User: What surface does this antibody Fv cover on its target, an Xcc1710-like domain-containing protein from Pseudomonadota?

Target: MKLHLHSDAGQPLFTGYGADHVLINDRRYESGLLLTPAGVEPAPWADARFETLVAAHFEWIAGHDLDILLFGTGTRLRFPHPALTRALVEARIGLEVMDIGALCRTYNILAGEGRQVGAAVLIEAG

Starting antibody: VH: QVQLVQSGAEVKKPGASVKVSCKAFGYTFTKYIMHWVRQAPGQGLEWVGWIIPSKGLTNYAQKFQGRVTMTRDTSISTAYMELSRLRSDDTAVYYCARLNVSRVRLDIWGQGTMVTVSS VL: DIQMTQSPSSVSASVGDRVTIACRASESVYIFANWYQQRPGKAPQLLIYAASNLQSGVPSRFSGSGSGTDFTLTINSLQPEDFATYYCQQLYVPTPTFGGGTKLEIK

Structure prediction before any mutation:
Amino acid sequence: MKLHLHSDAGQPLFTGYGADHVLINDRRYESGLLLTPAGVEPAPWADARFETLVAAHFEWIAGHDLDILLFGTGTRLRFPHPALTRALVEARIGLEVMDIGALCRTYNILAGEGRQVGAAVLIEAG
Amino acid sequence: QVQLVQSGAEVKKPGASVKVSCKAFGYTFTKYIMHWVRQAPGQGLEWVGWIIPSKGLTNYAQKFQGRVTMTRDTSISTAYMELSRLRSDDTAVYYCARLNVSRVRLDIWGQGTMVTVSS
Amino acid sequence: DIQMTQSPSSVSASVGDRVTIACRASESVYIFANWYQQRPGKAPQLLIYAASNLQSGVPSRFSGSGSGTDFTLTINSLQPEDFATYYCQQLYVPTPTFGGGTKLEIK
């Protein structure tokens, strides 16, 4: 899927996605990542599948300066065990879980509004 | 060389406090979670808590809640664990250990700090 | 909290023996059980992570297996330097827990 949005403020935005990748400012990424207004960051879940997510992944996210985390579970909507995301609550980071298409569109809207939003992207290609 | 170097042994009286330091070398301190684990003489390993150094967010084992405080100074790559209202059963070796989040493991351990609580 | 129950609490074995140590979680930790070796007077050292992955530098006579609630550590062809205490640990949920330990004594 190609998104028809381009960055107007120099900030990175999603410009497309598929089953095995996302495009951020037209650059292709094929491993799990975190996108924030500061840029793309390699993630500790880079090679993980949904079933291999652990609390430490969300604890790592909780160390970031975010108000909202959008967690993309790939092509299907799936919900992490509630115990895994406790650090986000403690850090006062709101959590929204969604599929990759919803993630890309929602991130672009919130980042475009100047929100402190992060997009955690899970890519399970294989 | 990646390593964790802890402060020296301490002898304390019951009711006192102790503050153990753990200095990180050879890696970006704020990118890893630091755990604290203790071991009483002849006993097993017991998790005390962890700290996320970038924000100072902590999680403590319930048994230590209200008596333990974990802090850090990111300018000198050092984590601290302070345990208050010490009892004789707090006598233990206290370890810091780095969590490798990508591999979900405690991969680097400090040498340990012996804390002895005796009257 | 997820309890990790380790058995046996101690074992005596001869050089060359095969030793198996078990660890049971009170609820599923999927594959997120680790194994540590602790020699007397030393800090613990990681042997196995994510149930079956050998840490760099660990001899191939060590292996791990299991998922869900049941995990095993196996030492094939026991060596004198394997005299130590072994701990399992789960790192699935925010509050990690250790097993009670297994002391391995070489006859």
């Amino acid at each position: 899927m190609k998104l028809h949005l381009h960055s107007d403020a120099g900030q990175p935005l999603f410009t497309g996605y598929g089953a095995d990748h996302v495009l951020i400012n037209d650059r292709r990424y094929e491993s799990g990542l975190l996108l924030t207004p500061a840029g793309v960051e390699p993630a500790p879940w880079a090679d993980a599948r949904f079933e291999t997510l652990v609390a430490a992944h969300f604890e790592w996210i909780a160390g970031h300066d975010l108000d909202i985390l959008l967690f993309g579970t790939g092509t299907r909507l799936r919900f992490p065990h509630p115990a895994l995301t406790r650090a986000l609550v403690e850090a006062r980071i709101g959590l929204e879980v969604m599929d990759i298409g919803a993630l890309c569109r929602t991130y672009n809207i919130l980042a475009g509004e100047g929100r402190q939003v992060g997009a955690a992207v899970l890519i399970e290609a294989g | 060389q990646v390593q964790l170097v802890q402060s020296g042994a301490e002898v304390k009286k019951p009711g006192a406090s102790v503050k153990v330091s753990c200095k990180a070398f050879g890696y970006t301190f704020t990118k890893y979670i630091m755990h604290w684990v203790r071991q009483a003489p002849g006993q097993g390993l017991e998790w005390v808590g962890w700290i996320i150094p970038s924000k100072g967010l902590t999680n403590y084992a319930q048994k230590f809640q209200g008596r333990v405080t974990m802090t850090r100074d990111t300018s000198i790559s050092t984590a601290y664990m302070e345990l208050s209202r010490l009892r004789s059963d707090d006598t233990a070796v206290y370890y810091c250990a780095r969590l490798n989040v990508s591999r979900v493991r405690l991969d680097i351990w400090g040498q340990g700090t012996m804390v002895t609580v005796s009257s | 909290d997820i309890q990790m129950t380790q058995s046996p609490s101690s074992v005596s074995a001869s050089v060359g023996d095969r030793v198996t140590i078990a660890c049971r979680a009170s609820e599923s930790v999927y594959i997120f059980a680790n194994w540590y070796q602790q020699r007397p007077g030393k800090a613990p050292q990681l042997l196995i992570y994510a149930a079956s992955n050998l840490q760099s530098g660990v001899p191939s006579r060590f292996s791990g297996s299991g998922s869900g609630t049941d995990f095993t550590l196996t030492i094939n062809s026991l060596q004198p330097e394997d005299f130590a205490t072994y701990y399992c640990q789960q790192l699935y949920v925010p509050t990690p827990t250790f097993g009670g330990g297994t002391k391995l004594e070489i006859k």

Expert: It covers a largely helical patch, around target A55 to G63 and A83 to A91, plus loop residues including P44, T52, V54 and H64. Numbering is sequential along each chain. Every structure, gain, loss and tie described here is a computational estimate, not a measurement.

User: With the starting antibody as the incumbent, how does heavy-chain K55I fare?

Expert: This CDR-H2 lysine hydrogen-bonds to the backbone of target A62 and H64 and rests against G63. The candidate ranks far worse. No reliable pose emerges, but isoleucine's side chain cannot make those hydrogen bonds, a likely reason for the drop.

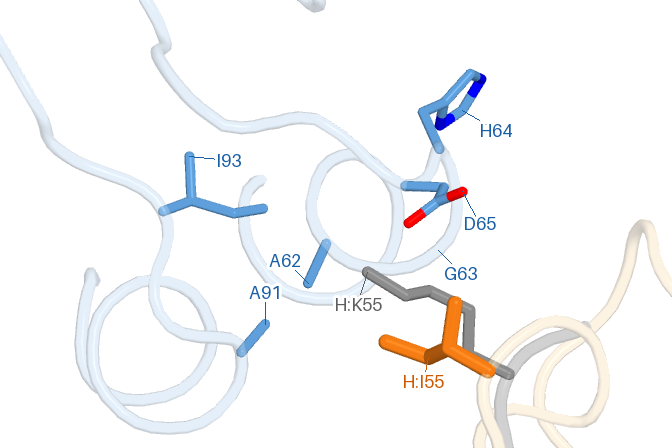
Heavy-chain K55I near target A62, G63 and H64, with the old side chain gray, the new one orange and target residues blue. Throughout, dashed lines are the polar contacts of just the one model drawn; the text goes by what most predictions agree on, which may be fewer bonds.

User: What about light-chain P94R?

Expert: The proline, in CDR-L3, lies against target A55, A83 and R86. Arginine ranks about the same, so proline stays. Only the R86 contact remains, which suggests that proline's other contacts are dispensable.

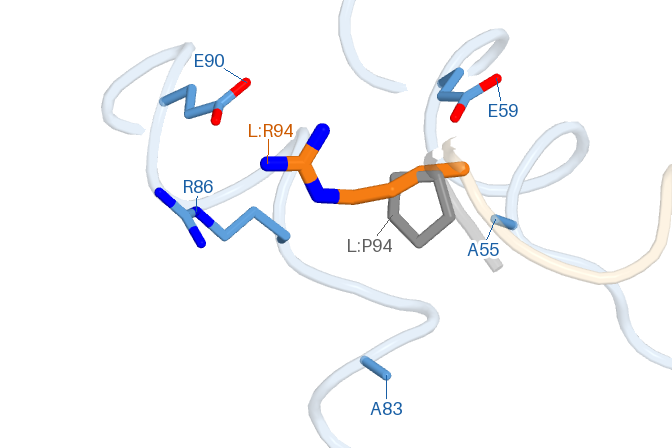
Light-chain P94R beside target A55, A83 and R86.

User: And heavy-chain L57Y?

Expert: In CDR-H2, this leucine meets target E90 and A91. With tyrosine, the design ranks far worse. The ring contacts target A62 and A91, while heavy-chain K55 trades both backbone hydrogen bonds for a salt bridge to target D65. The bulkier residue probably pushes the lysine out of a more useful position.

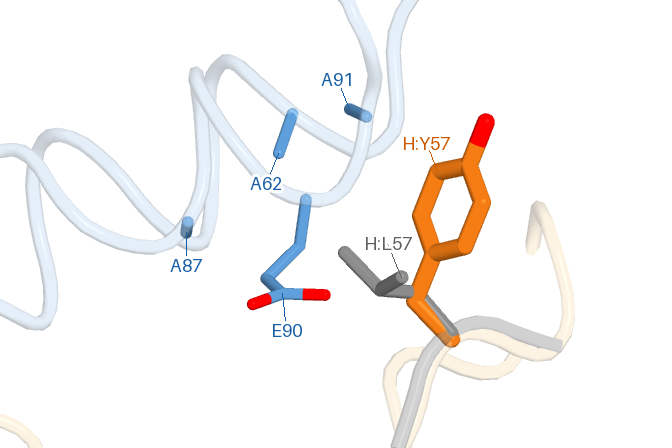
Heavy-chain L57Y with target A62, A87, E90 and A91.

User: What does heavy-chain V101I do?

Expert: This CDR-H3 valine nestles among target P44, A56, H57 and W60. The mutation ranks far worse and leaves the pose uncertain. Isoleucine adds just one carbon, so the site may have little room to spare.

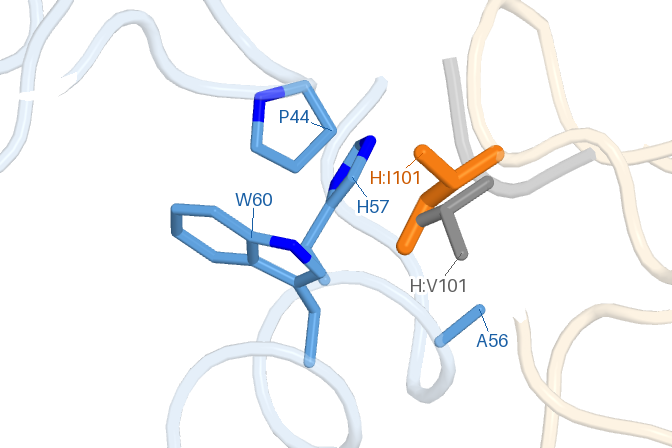
Heavy-chain V101I among target P44, A56, H57 and W60.

User: How does light-chain Y92R compare?

Expert: The CDR-L3 tyrosine leans on target V54 and L84, and its backbone hydrogen-bonds to that of A55. This candidate ranks worse. Arginine keeps the backbone bond and the V54 contact and adds hydrogen bonds to the backbone of target E51 and L53, while light-chain Y30 picks up target T52. Contact with target L84 disappears, however, and aromatic packing seems to be worth more than these additions.

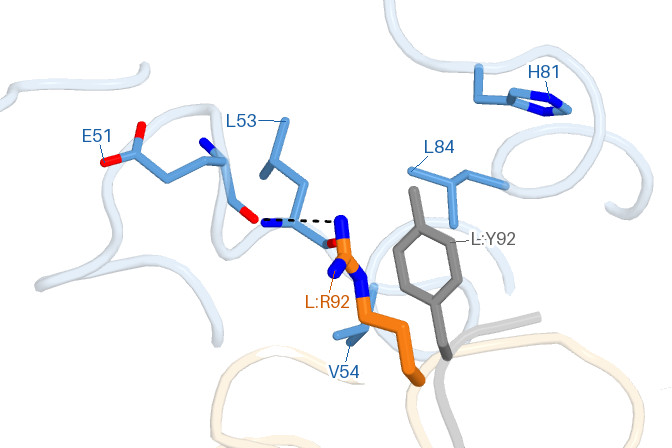
Light-chain Y92R near target E51, L53, V54 and L84.

User: What happens with light-chain L91G?

Expert: This CDR-L3 leucine only grazes target V54. Glycine ranks far worse, with no dependable pose. So slight a contact does not explain the loss; the leucine may instead support the shape of the binding loops.

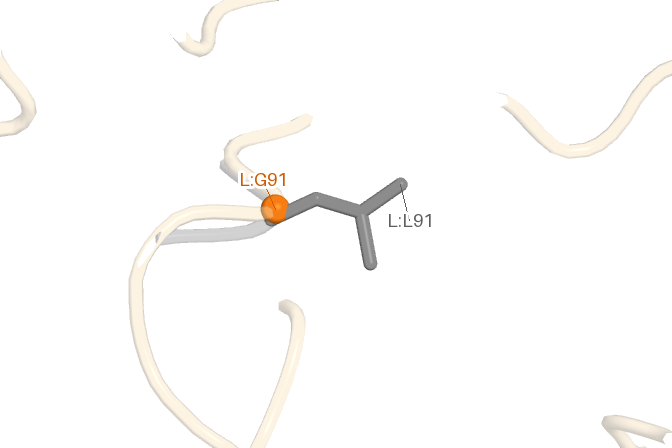
Light-chain L91G, with no target residue close enough to be drawn.

User: And light-chain L91R?

Expert: It replaces the same leucine at the edge of target V54. It too ranks far worse, and the complex cannot be modelled with confidence. Since both removing the side chain and substituting a long, charged one hurt, leucine's hydrophobic shape probably matters within the antibody.

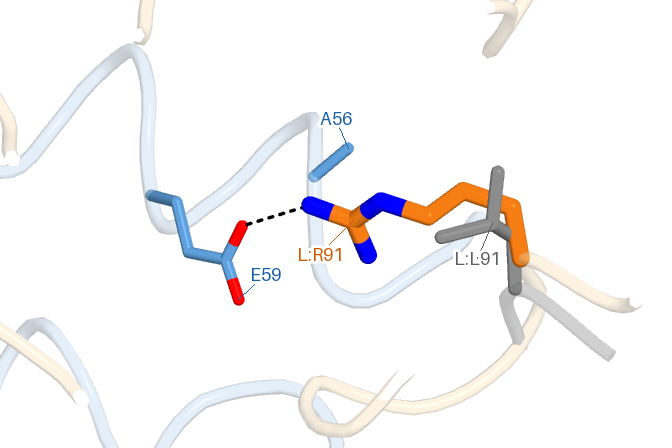
Light-chain L91R with target A56 and E59.

User: What about light-chain Y30I?

Expert: The tyrosine, in CDR-L1, just brushes target E51. Isoleucine ranks better, and this candidate becomes the incumbent. Its contact with E51 is equally marginal, so the interface offers no clear explanation.

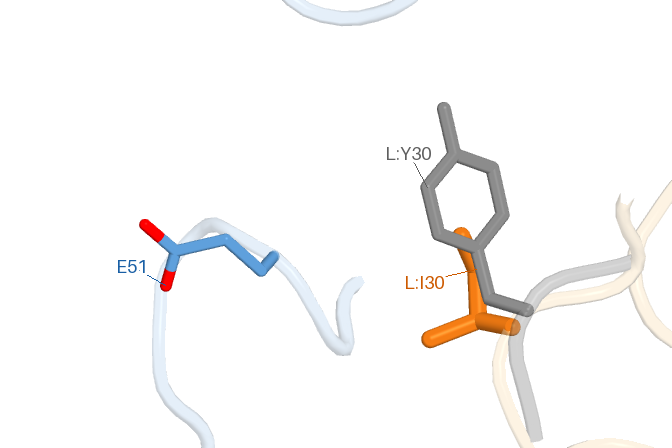
Light-chain Y30I beside target E51.

User: How does heavy-chain N100D fare on that background?

Expert: This CDR-H3 asparagine has no consistent contact with the target. The mutation ranks better and is carried forward. Aspartate makes no lasting contact either. Its negative charge might influence the loop that presents heavy-chain V101, but that is conjecture.

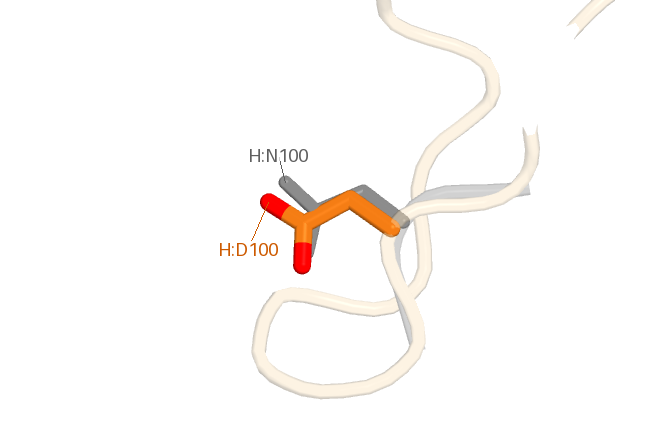
Heavy-chain N100D, with no target residue near enough to be shown.

User: What does heavy-chain I33V do?

Expert: The CDR-H1 isoleucine presses against target E59. Shortening it gives a design that ranks worse than the incumbent. Valine hardly reaches E59, and heavy-chain S102 loses target P44, although heavy-chain L57 gains contact with target A91. Isoleucine's extra carbon appears to fill useful space.

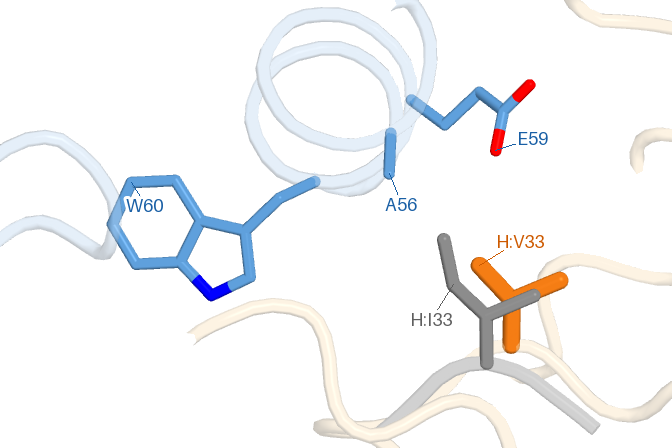
Heavy-chain I33V near target A56, E59 and W60.

User: And light-chain P96Y?

Expert: This CDR-L3 proline makes no sustained contact with the target. Tyrosine ranks better and joins the incumbent. It lies against target E59 and hydrogen-bonds to it. Heavy-chain W50 also gains a hydrogen bond to E59 and a contact with target A87, and heavy-chain L57 meets target A91, while light-chain P94 lets go of target A55 and R86. The benefit plausibly comes from giving the glutamate's carboxylate polar partners as the antibody covers it.

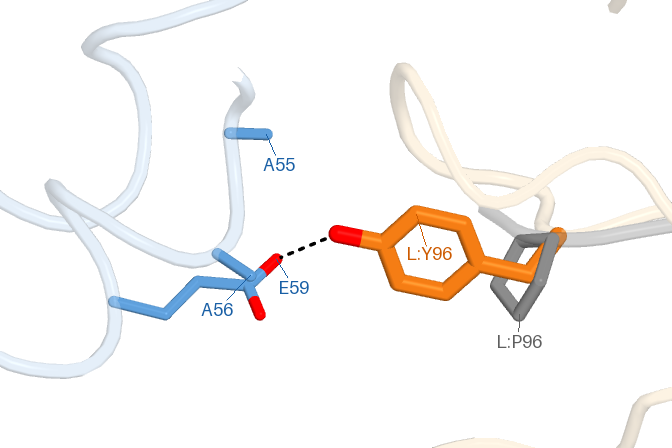
Light-chain P96Y with target A55, A56 and E59.

User: How does heavy-chain V101L compare?

Expert: In the incumbent, the valine still sits among target P44, A56, H57 and W60. Leucine ranks far worse. It touches the same residues, but neighboring heavy-chain S102 comes away from target P44. Together with the isoleucine result, this suggests a snug site where a larger side chain disturbs the loop.

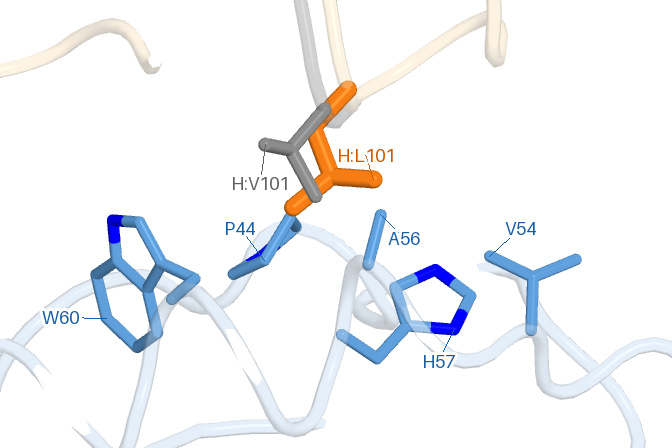
Heavy-chain V101L among target P44, A56, H57 and W60.

User: What happens with heavy-chain S102V?

Expert: The serine, in CDR-H3, touches target P44. The ranking is essentially unchanged, and the incumbent stands. Valine makes the same contact, so the hydroxyl seems unnecessary.

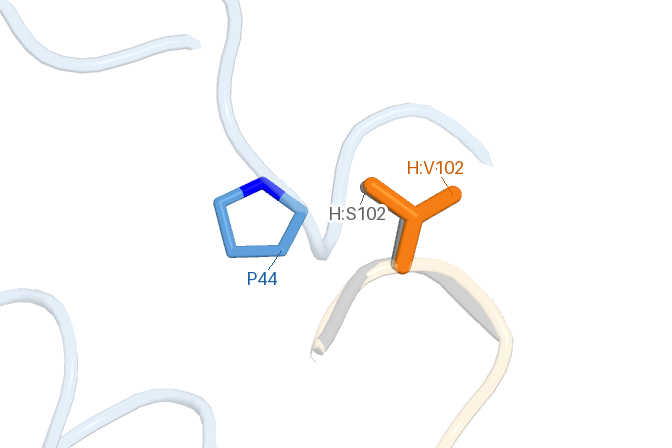
Heavy-chain S102V beside target P44.

User: What about heavy-chain S54N?

Expert: This CDR-H2 serine hydrogen-bonds to the backbone of target G63. Asparagine ranks about level with it and is not adopted. The bond persists, as is reasonable for another small polar side chain.

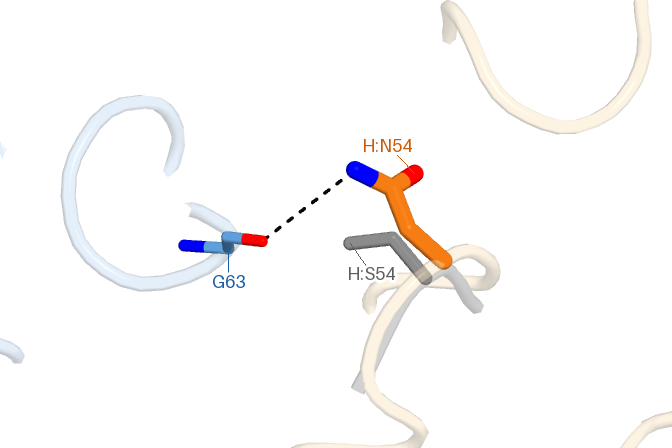
Heavy-chain S54N beside target G63.

User: And heavy-chain S54K?

Expert: Again the mutation replaces the serine bonded to target G63. The candidate roughly ties with the incumbent, so serine stays. Lysine only skims target G63 and H64 and lacks the hydrogen bond, implying that this bond contributes little.

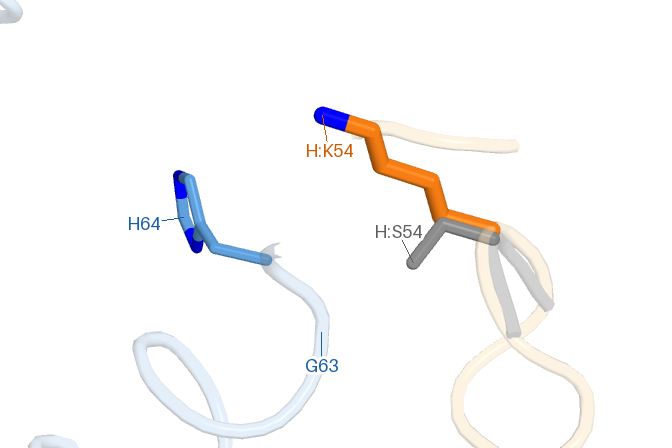
Heavy-chain S54K near target G63 and H64.

User: Which design ranks best overall?

Expert: The one combining heavy-chain N100D with light-chain Y30I/P96Y. It ranks far better than the starting antibody, and its interface is predicted with confidence.

Its sequence: VH: QVQLVQSGAEVKKPGASVKVSCKAFGYTFTKYIMHWVRQAPGQGLEWVGWIIPSKGLTNYAQKFQGRVTMTRDTSISTAYMELSRLRSDDTAVYYCARLDVSRVRLDIWGQGTMVTVSS VL: DIQMTQSPSSVSASVGDRVTIACRASESVIIFANWYQQRPGKAPQLLIYAASNLQSGVPSRFSGSGSGTDFTLTINSLQPEDFATYYCQQLYVPTYTFGGGTKLEIK

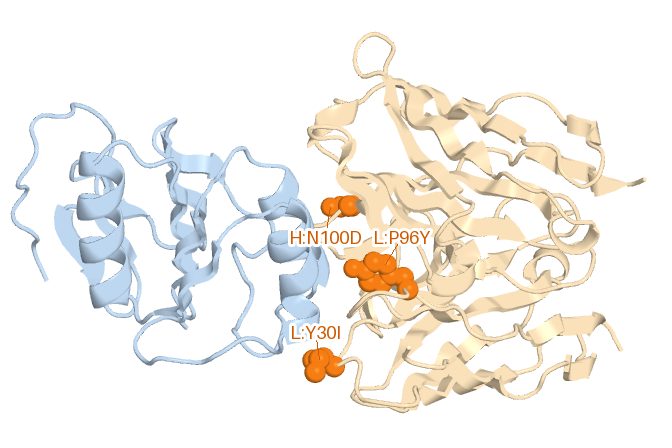
The whole final complex, with the target pale blue, the antibody pale orange and the side chains that differ from the start as orange spheres.

User: What does this target want from a binder?

Expert: The predictions favor surrounding target E59 with both packing and hydrogen bonds: isoleucines at heavy-chain 33 and 52, and aromatic donors at heavy-chain W50 and light-chain Y96. They favor a compact valine at heavy-chain 101 against target P44, A56, H57 and W60, and a lysine at heavy-chain 55 to reach the backbone of target A62 and H64, with leucine nearby at heavy-chain 57. Light-chain Y92 supplies an aromatic ring for target V54 and L84.

Away from the main contacts, the preferred residues are light-chain L91 and I30 and heavy-chain D100, for reasons that remain uncertain. Heavy-chain 54 and 102 and light-chain 94 tolerate the substitutions tried without clear gain.

In the heavy chain, the predictions argue against enlarging V101, shortening I33, or placing isoleucine at 55 or tyrosine at 57. In the light chain, they disfavor arginine at 92 and either glycine or arginine at 91.